Designing a minibinder against a secreted Legionella endonuclease

Consider a glutamate at the end of a helix, near the tail of our target, its negative charge set beside a stretch of leucines and a valine. It marks one edge of a mostly helical site on a secreted endonuclease from Legionella, of which our sequence may be a single domain. Every structure and binding effect I describe is computed, and none has been measured.

Here is the target: MLRFVVMAWAMFMLNSCAAHDERYYRLNPPELIDVMKACPEKQPRHLSCDELKPVFAEVSQMAYQLQINPQRFGSRILSLQEELGKQQALLEQNPNQPQLAADIEKKQQQLAELLAIVRWLEAPEG

Here is the starting binder, with three helices and 65 residues: SSEEDYKFFDEVFNKVEEMEKNGISFEEIIKILRELKKNVDDERQKEIFAIFIVIVKAKLARQQQ

Modelled complex:
């Protein structure tokens, strides 16, 4: 019994180490910023500094757009949420719609990225 | 529902605009929005308050230029 708990804990820790891909950094802008500050002296383990440059550029562009036109940025978030609500209701009516499920997943990812920018910039300094 | 969310967005917009017209400072408006955000349980309403915190922070930054 104790051996199974230890093995399960070790397998959980190994899965956690594989979590820092491009998607992770898009959802965690403060950590992306910290990694980019250490470039080129310190390379990340799973992605190079060169591979992260386009991710950093895209995240920075979204942050810029929130700062210069926050009402338009907010409207994009609300529109995505409205579209998702309608699509999720359709999927509940007929769950066997793989194209609809894929589209929902794509929009959920896009929404999560926009909300990550809001959380980053909303946070108090210090 | 989405209709409720758009109505809530408009309500917060109008509250912020009224506070500005009444001469409440951007720093104080931010404090009020943070308190309102803490006191709601609905995740959508928290997100909407967060958007307006960013809006008022941007206005404050422009004022200090």
């Amino acid at each position: 019994m104790l051996r199974f708990v230890v093995m399960a804990w070790a397998m959980f820790m190994l899965n956690s180490c594989a979590a820092h891909d491009e998607r992770y950094y898009r959802l965690n802008p403060p950590e992306l910023i910290d990694v980019m500050k250490a470039c080129p002296e310190k390379q990340p383990r799973h992605l190079s500094c060169d591979e992260l440059k386009p991710v950093f550029a895209e995240v920075s562009q979204m942050a810029y757009q929130l700062q210069i036109n926050p009402q338009r940025f907010g409207s994009r978030i609300l529109s995505l949420q409205e579209e998702l609500g309608k699509q999720q209701a359709l999927l509940e009516q007929n769950p066997n719609q793989p194209q609809l499920a894929a589209d929902i997943e794509k929009k959920q990812q896009q929404l999560a990225e926009l909300l990550a920018i809001v959380r980053w910039l909303e946070a108090p300094e210090g | 529902s989405s209709e409720e969310d758009y109505k809530f967005f408009d309500e917060v917009f109008n509250k912020v605009e009224e506070m500005e017209k009444n001469g409440i400072s951007f720093e104080e408006i931010i404090k009020i929005l943070r308190e309102l955000k803490k006191n709601v349980d609905d995740e959508r309403q928290k997100e909407i308050f967060a958007i307006f915190i960013v809006i008022v922070k941007a206005k404050l930054a422009r004022q200090q230029q």

At each step, a script makes changes to the best design so far, the parent. Changes are always in the binder, and residues numbered above 65 always belong to the target, including our glutamate, Glu122.

We begin with Tyr6Gln and Lys57Asn. Tyr6, in the first helix, lies against Leu78 and Glu82 and hydrogen bonds to the latter; Lys57, in the third, bonds to the backbone of Leu121 and Ala123. The way I see it, the pair is a predicted loss for binding. No reliable complex emerges. Losing the ring or shortening the lysine could each be responsible.

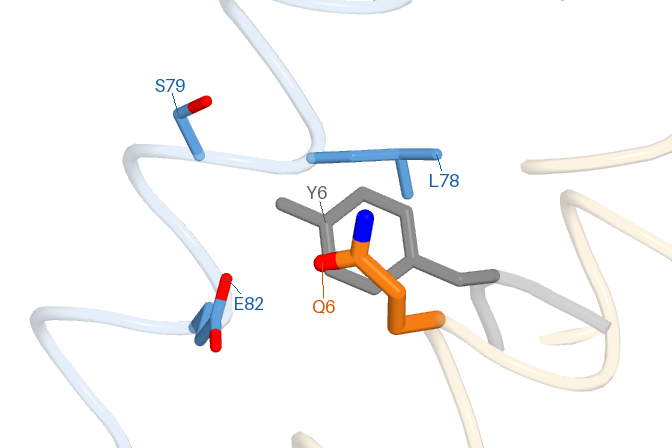
Tyr6Gln near target Leu78, Ser79 and Glu82, with the old side chain in gray, the new in orange and target residues in blue. The close-ups each come from a single predicted structure, whose polar contacts are dashed; the text follows the consensus of the predictions, so the two can differ.

Next come Arg44Asn and Ile51Met, both in the third helix. Arg44 rests on Gln81 and hydrogen bonds to it, while Ile51 touches Gly74 and Val118. Looking at these changes, the predicted verdict is unfavorable. The binder's placement becomes uncertain. Asparagine may be too short, or flexible methionine may fit less snugly.

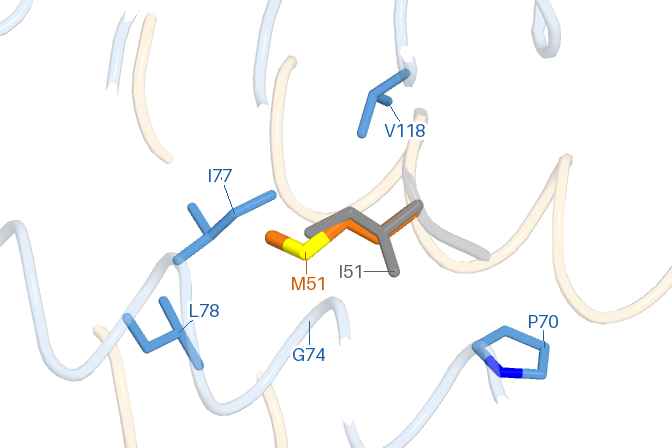
Ile51Met with target Pro70, Gly74, Ile77, Leu78 and Val118.

Step three combines Ser2Asp, at a serine touching Glu82, with Lys57Arg, at the lysine that bonds to the target's backbone. The complex is likely looser than the parent's, and its geometry is unsettled. Aspartate might repel Glu82, or arginine's broad tip might not suit the backbone oxygens.

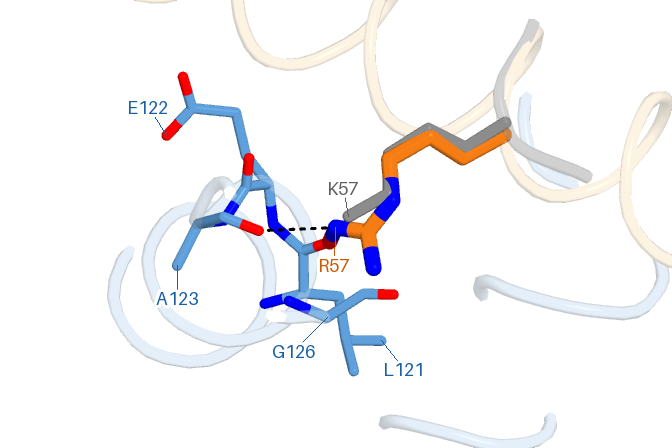
Lys57Arg beside target Leu121, Glu122 and Ala123.

Now take Arg44Gln and Arg62Tyr. These third-helix arginines hydrogen bond to Gln81 and the backbone of Gln67, respectively. All told, the variant is predicted to bind more weakly. There is no dependable pose to inspect, and with both long, charged side chains gone, I cannot single one out.

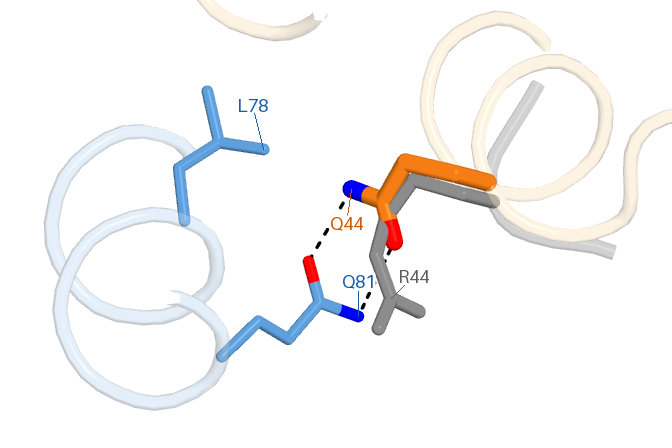
Arg44Gln near target Leu78 and Gln81.

Ile53Glu comes alone, replacing a third-helix side chain that leans on Glu122. As I read it, this is a large predicted loss. The binder finds no convincing position, plausibly because we have put one negative charge beside another.

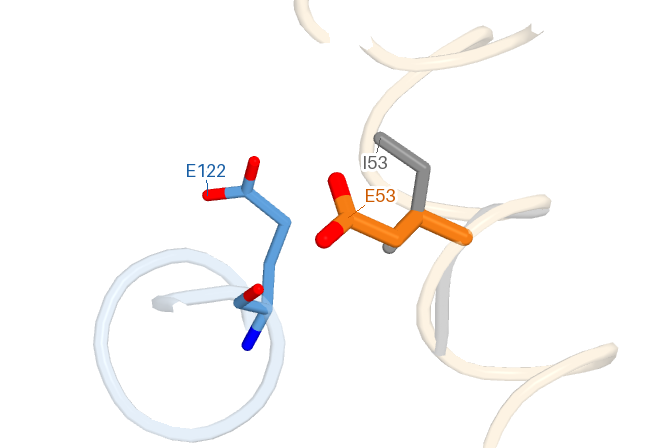
Ile53Glu and target Glu122, with the variant laid onto the earlier design's pose.

Step six pairs Phe13Gly with Ala61Lys. Phe13, in the first helix, touches Gln71; Ala61, in the third, has no lasting target contact. For this pair, the computed verdict is favorable, and it becomes the parent. Neither new residue holds a steady contact, so the contacts do not explain the gain. Removing a bulky ring might let the helix settle, but that is a guess.

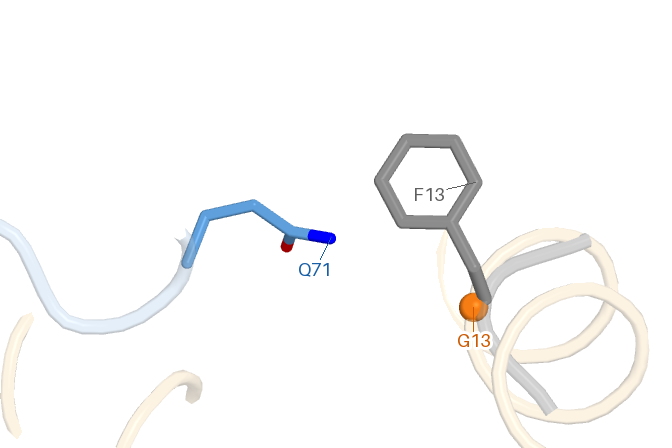
Phe13Gly beside target Gln71.

We turn to Tyr6Phe with Arg44Gln. Tyr6 covers Leu78 and hydrogen bonds to Glu82 and, in this parent, the backbone of Ser79; Arg44 still lies along Gln81. The resulting complex is likely looser than the parent's. Phe6 keeps the packing but, lacking a hydroxyl, loses the hydrogen bonds. Gln44 keeps its bond to Gln81 but loses the packing. Either could account for the drop.

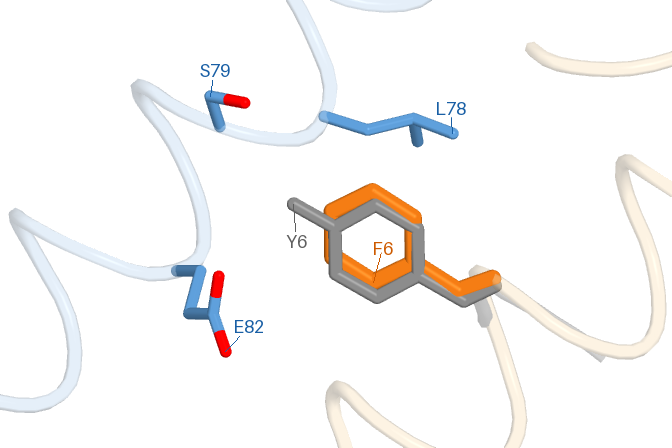
Tyr6Phe with target Leu78, Ser79 and Glu82.

Lys57Tyr, by itself, replaces the lysine reaching to the backbone of Leu121 and Ala123. All told, this variant is expected to bind far more weakly. No trustworthy pose remains. I infer that a slim, flexible chain with a positive tip suits the exposed oxygens at the end of a helix, and a rigid ring does not.

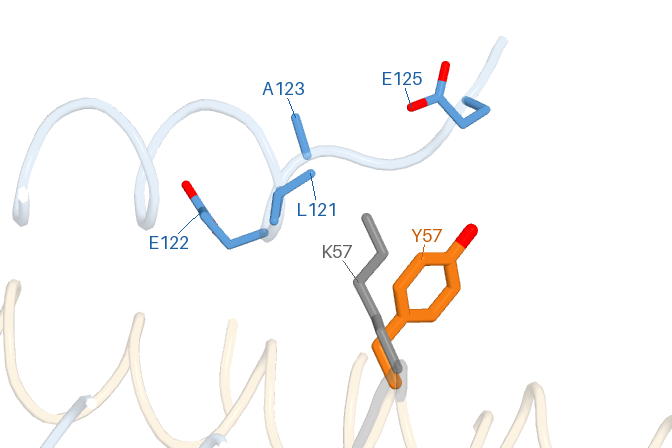
Lys57Tyr near target Leu121, Glu122, Ala123 and Glu125.

Step nine makes Tyr6His and Ile53Glu, altering the ring over Leu78 and the side chain against Glu122. To my eye, this is a heavy predicted loss, again without a settled complex. Ile53Glu was damaging alone in an earlier parent, so we learn little about histidine.

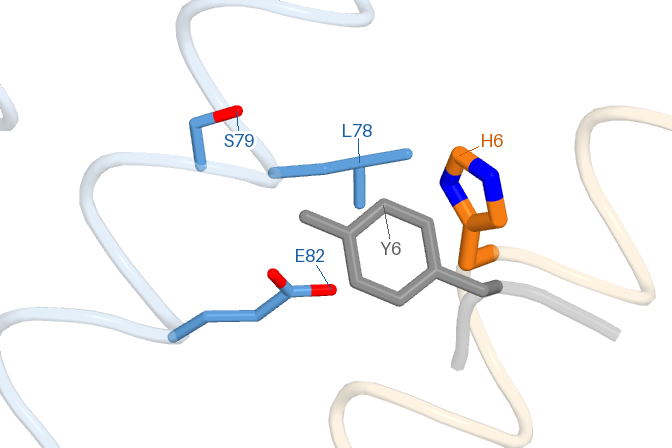
Tyr6His beside target Leu78, Ser79 and Glu82.

Then we have Ile53His and Lys57Tyr, replacing the contact with Glu122 and the neighboring backbone bonds. Looking at the two together, the predicted verdict is strongly unfavorable. The binder cannot be placed with confidence. Lys57Tyr alone does comparable harm, which leaves this histidine's effect unknown.

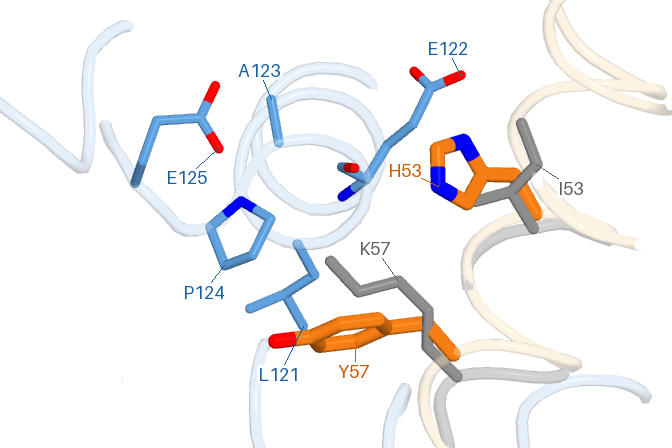
Lys57Tyr and Ile53His along target Leu121 through Glu125.

Step eleven joins Tyr6Phe and Phe9Leu in the first helix. Tyr6 meets Leu78, Ser79 and Glu82, while Phe9 lies over Gly74 and Leu78. The complex is likely much tighter than the parent's, and we carry both changes forward. Phe6 now rests on Ser75, Leu78 and Ser79. Leu9 covers Gly74, Ser75 and Leu78, and its backbone hydrogen bonds to Gln71. Elsewhere, Ser2 bonds to Glu82, Asp5 reaches Leu78 and Ile51 reaches Leu66. Slimmer side chains may let the helices nestle together. Since Phe6 also appeared in a losing pair, the leucine is a tempting explanation, but it is not tested alone.

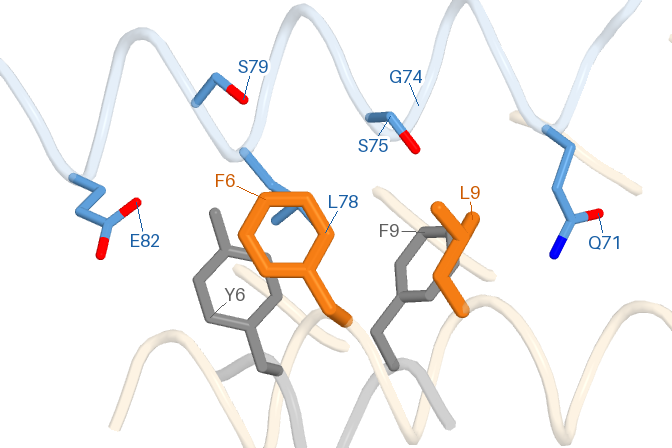
Tyr6Phe and Phe9Leu with target Gln71, Gly74, Ser75, Leu78, Ser79 and Glu82.

Now Leu9Phe accompanies Phe52Leu. Leu9 sits on the patch around Gly74, and Phe52, in the third helix, sits on Pro70. Overall, the variant is predicted to bind far more weakly, with no well-defined pose. The restored ring may crowd the first helix, or the smaller leucine may leave Pro70 poorly covered.

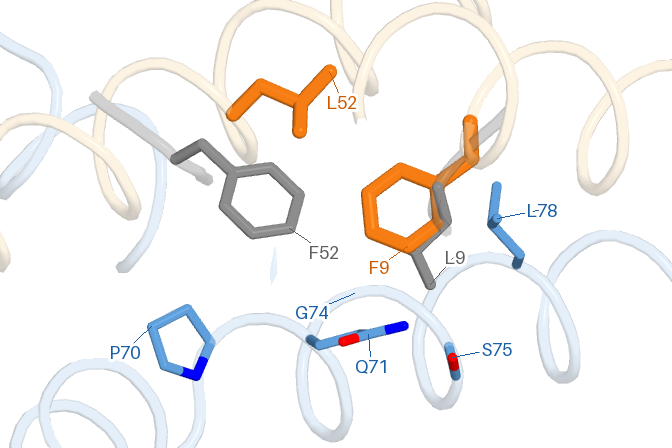
Leu9Phe and Phe52Leu near target Pro70, Gln71, Gly74, Ser75 and Leu78.

Ile55Tyr changes a third-helix residue touching Gln67 and Pro70. The way I see it, this is a predicted gain, and it gives us a new parent. Tyr55 keeps only Pro70. Meanwhile, Lys37 in the second helix packs against Glu122, Lys57 adds a bond to that glutamate's backbone, and Arg34 lets go of Pro124. Aromatic rings often sit well on proline, and this one may also nudge the binder toward a better fit at Glu122.

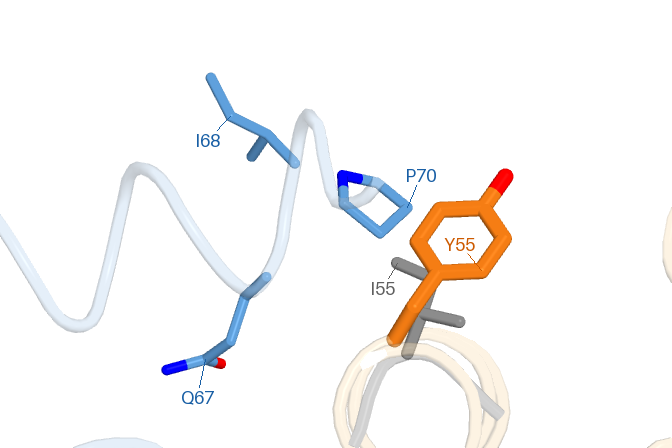
Ile55Tyr with target Gln67, Ile68 and Pro70.

Step fourteen is Ile51Thr, at a side chain nestled among Leu66, Pro70 and Val118. Here the computed verdict is neutral, so the parent stays. Thr51 retains only Leu66, but Ile48 gains contact with Leu78, Phe52 with Gln71 and Tyr55 with Ile68. The neighbors may compensate for the smaller, more polar residue.

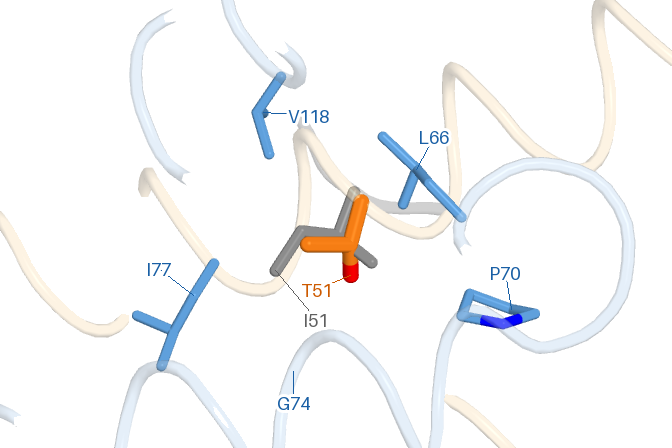
Ile51Thr among target Leu66, Pro70, Gly74, Ile77 and Val118.

Ile51Val with Tyr55Ile alters that same nestled residue and the ring on Pro70. This complex is likely looser than the parent's. Val51 keeps the isoleucine's partners, and Ile55 touches Gln67 and Pro70. Arg34 regains Pro124, while the added Lys37 and Lys57 contacts with Glu122 disappear. That mirrors step thirteen, so I suspect the missing tyrosine.

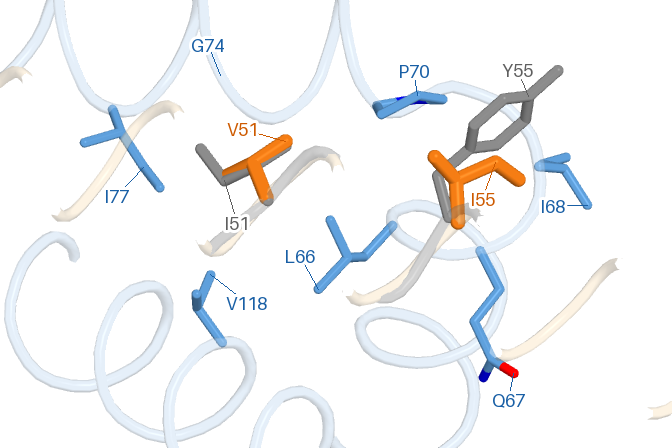
Ile51Val and Tyr55Ile near target Leu66, Gln67, Pro70 and Val118.

Next are Lys37Met and Val54Phe. Lys37 forms a salt bridge with Glu122, and Val54, in the third helix, fits against Leu66, Leu121 and Glu122. All told, the variant is expected to bind more weakly. Met37 has no stable contact, and Phe54 lies on Leu66, Gln67 and Trp120. Tyr55 picks up Gln67, but Ile53 and Lys57 both lose Glu122. The missing charge, the extra bulk, or both may loosen this edge.

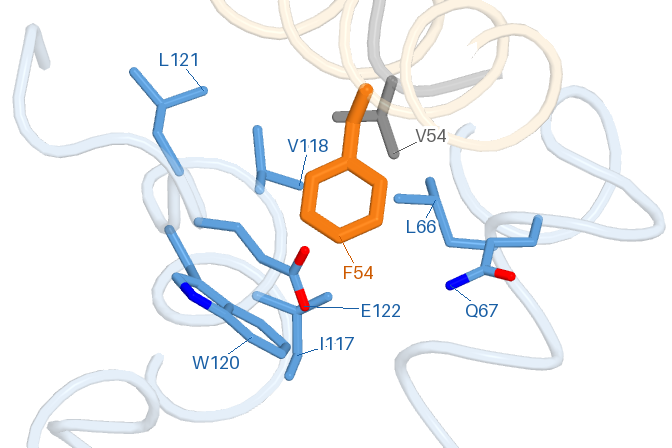
Val54Phe with target Leu66, Gln67, Trp120, Leu121 and Glu122.

Ile53Arg revisits the isoleucine leaning on Glu122. As I read the prediction, it is a non-event for binding, and we keep the parent. Arg53 makes salt bridges with Glu122 and Glu125, while Lys37 loses its packing on Glu122. This acidic corner seems to accept a positive charge, though exposed salt bridges may gain little over contact with water.

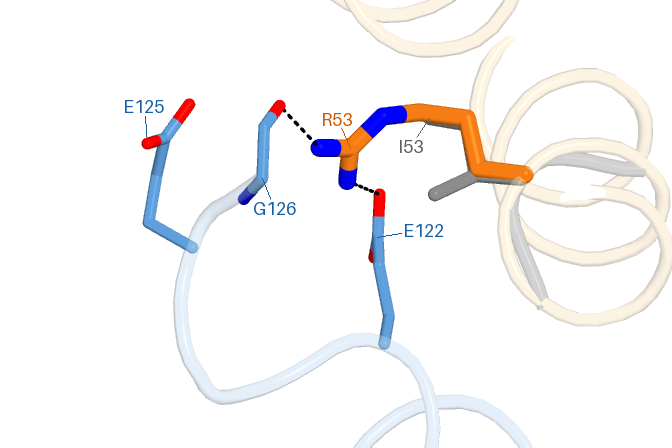
Ile53Arg beside target Glu122 and Glu125.

Step eighteen couples Ile48Val with Val54Ile. Ile48, in the third helix, only grazes Leu78; Val54 meets Leu66, Leu121 and Glu122. Looking at this pair, the predicted verdict is neutral, and neither is kept. Val48 makes no steady contact, while Ile54 adds Val118. Lys61 forms a salt bridge with Glu125, and Ile53 loses Glu122. Small gains and losses probably cancel.

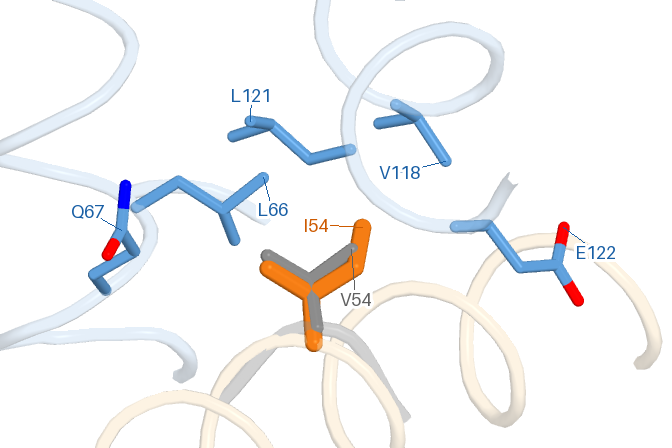
Val54Ile among target Leu66, Val118, Leu121 and Glu122.

Arg62Tyr replaces an arginine that has no persistent target contact in this parent. The complex is likely no different in strength, so the parent stands. The tyrosine also stays clear, suggesting that this position now lies outside the interface.

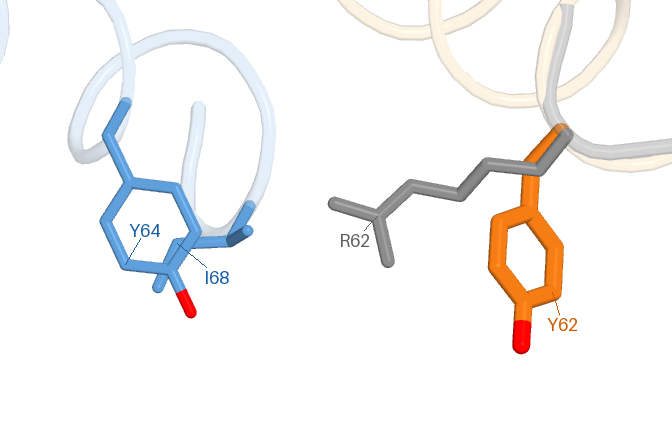
Arg62Tyr near target Tyr64 and Ile68.

The best design, then, comes from step thirteen and carries Tyr6Phe, Phe9Leu, Phe13Gly, Ile55Tyr and Ala61Lys. It has a confidently modelled interface and is predicted to bind far better than the start.

Its sequence is: SSEEDFKFLDEVGNKVEEMEKNGISFEEIIKILRELKKNVDDERQKEIFAIFIVYVKAKLKRQQQ

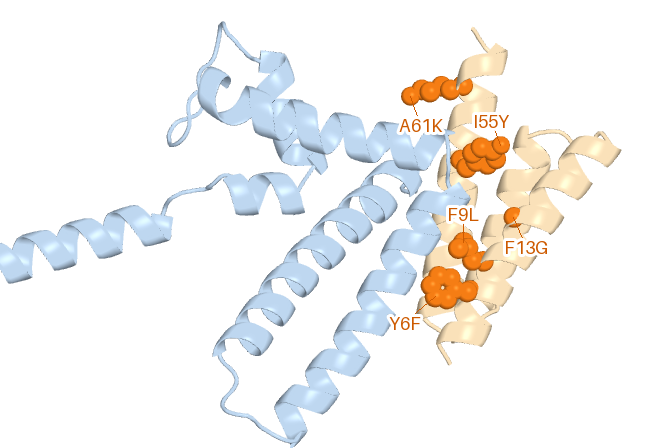
The whole final complex, with the target pale blue, the binder pale orange and side chains that differ from the start as orange spheres.

So what does this target want? Along its Gly74 to Ser79 stretch, the predictions favor close nonpolar packing, with the binder's Phe6 and Leu9 together. At Pro70 they favor an aromatic ring, most clearly Tyr55, with Phe52 alongside. Against Leu66, Val118 and Leu121 they favor compact, branched side chains at binder positions 51 and 54, with some latitude in size. Arg44 and Glu47 supply hydrogen bonds to Gln81, and every variant shortening Arg44 fares worse, though always with another change.

Around Glu122, the predictions favor Lys37 for the charge, Lys57 for the backbone oxygens, and isoleucine or arginine at binder position 53. The clearest things to avoid are glutamate at 53 and tyrosine at 57. On evidence from paired changes only, I would also be wary of bulky rings at 9 and 54, and of giving up the positive charge at 37.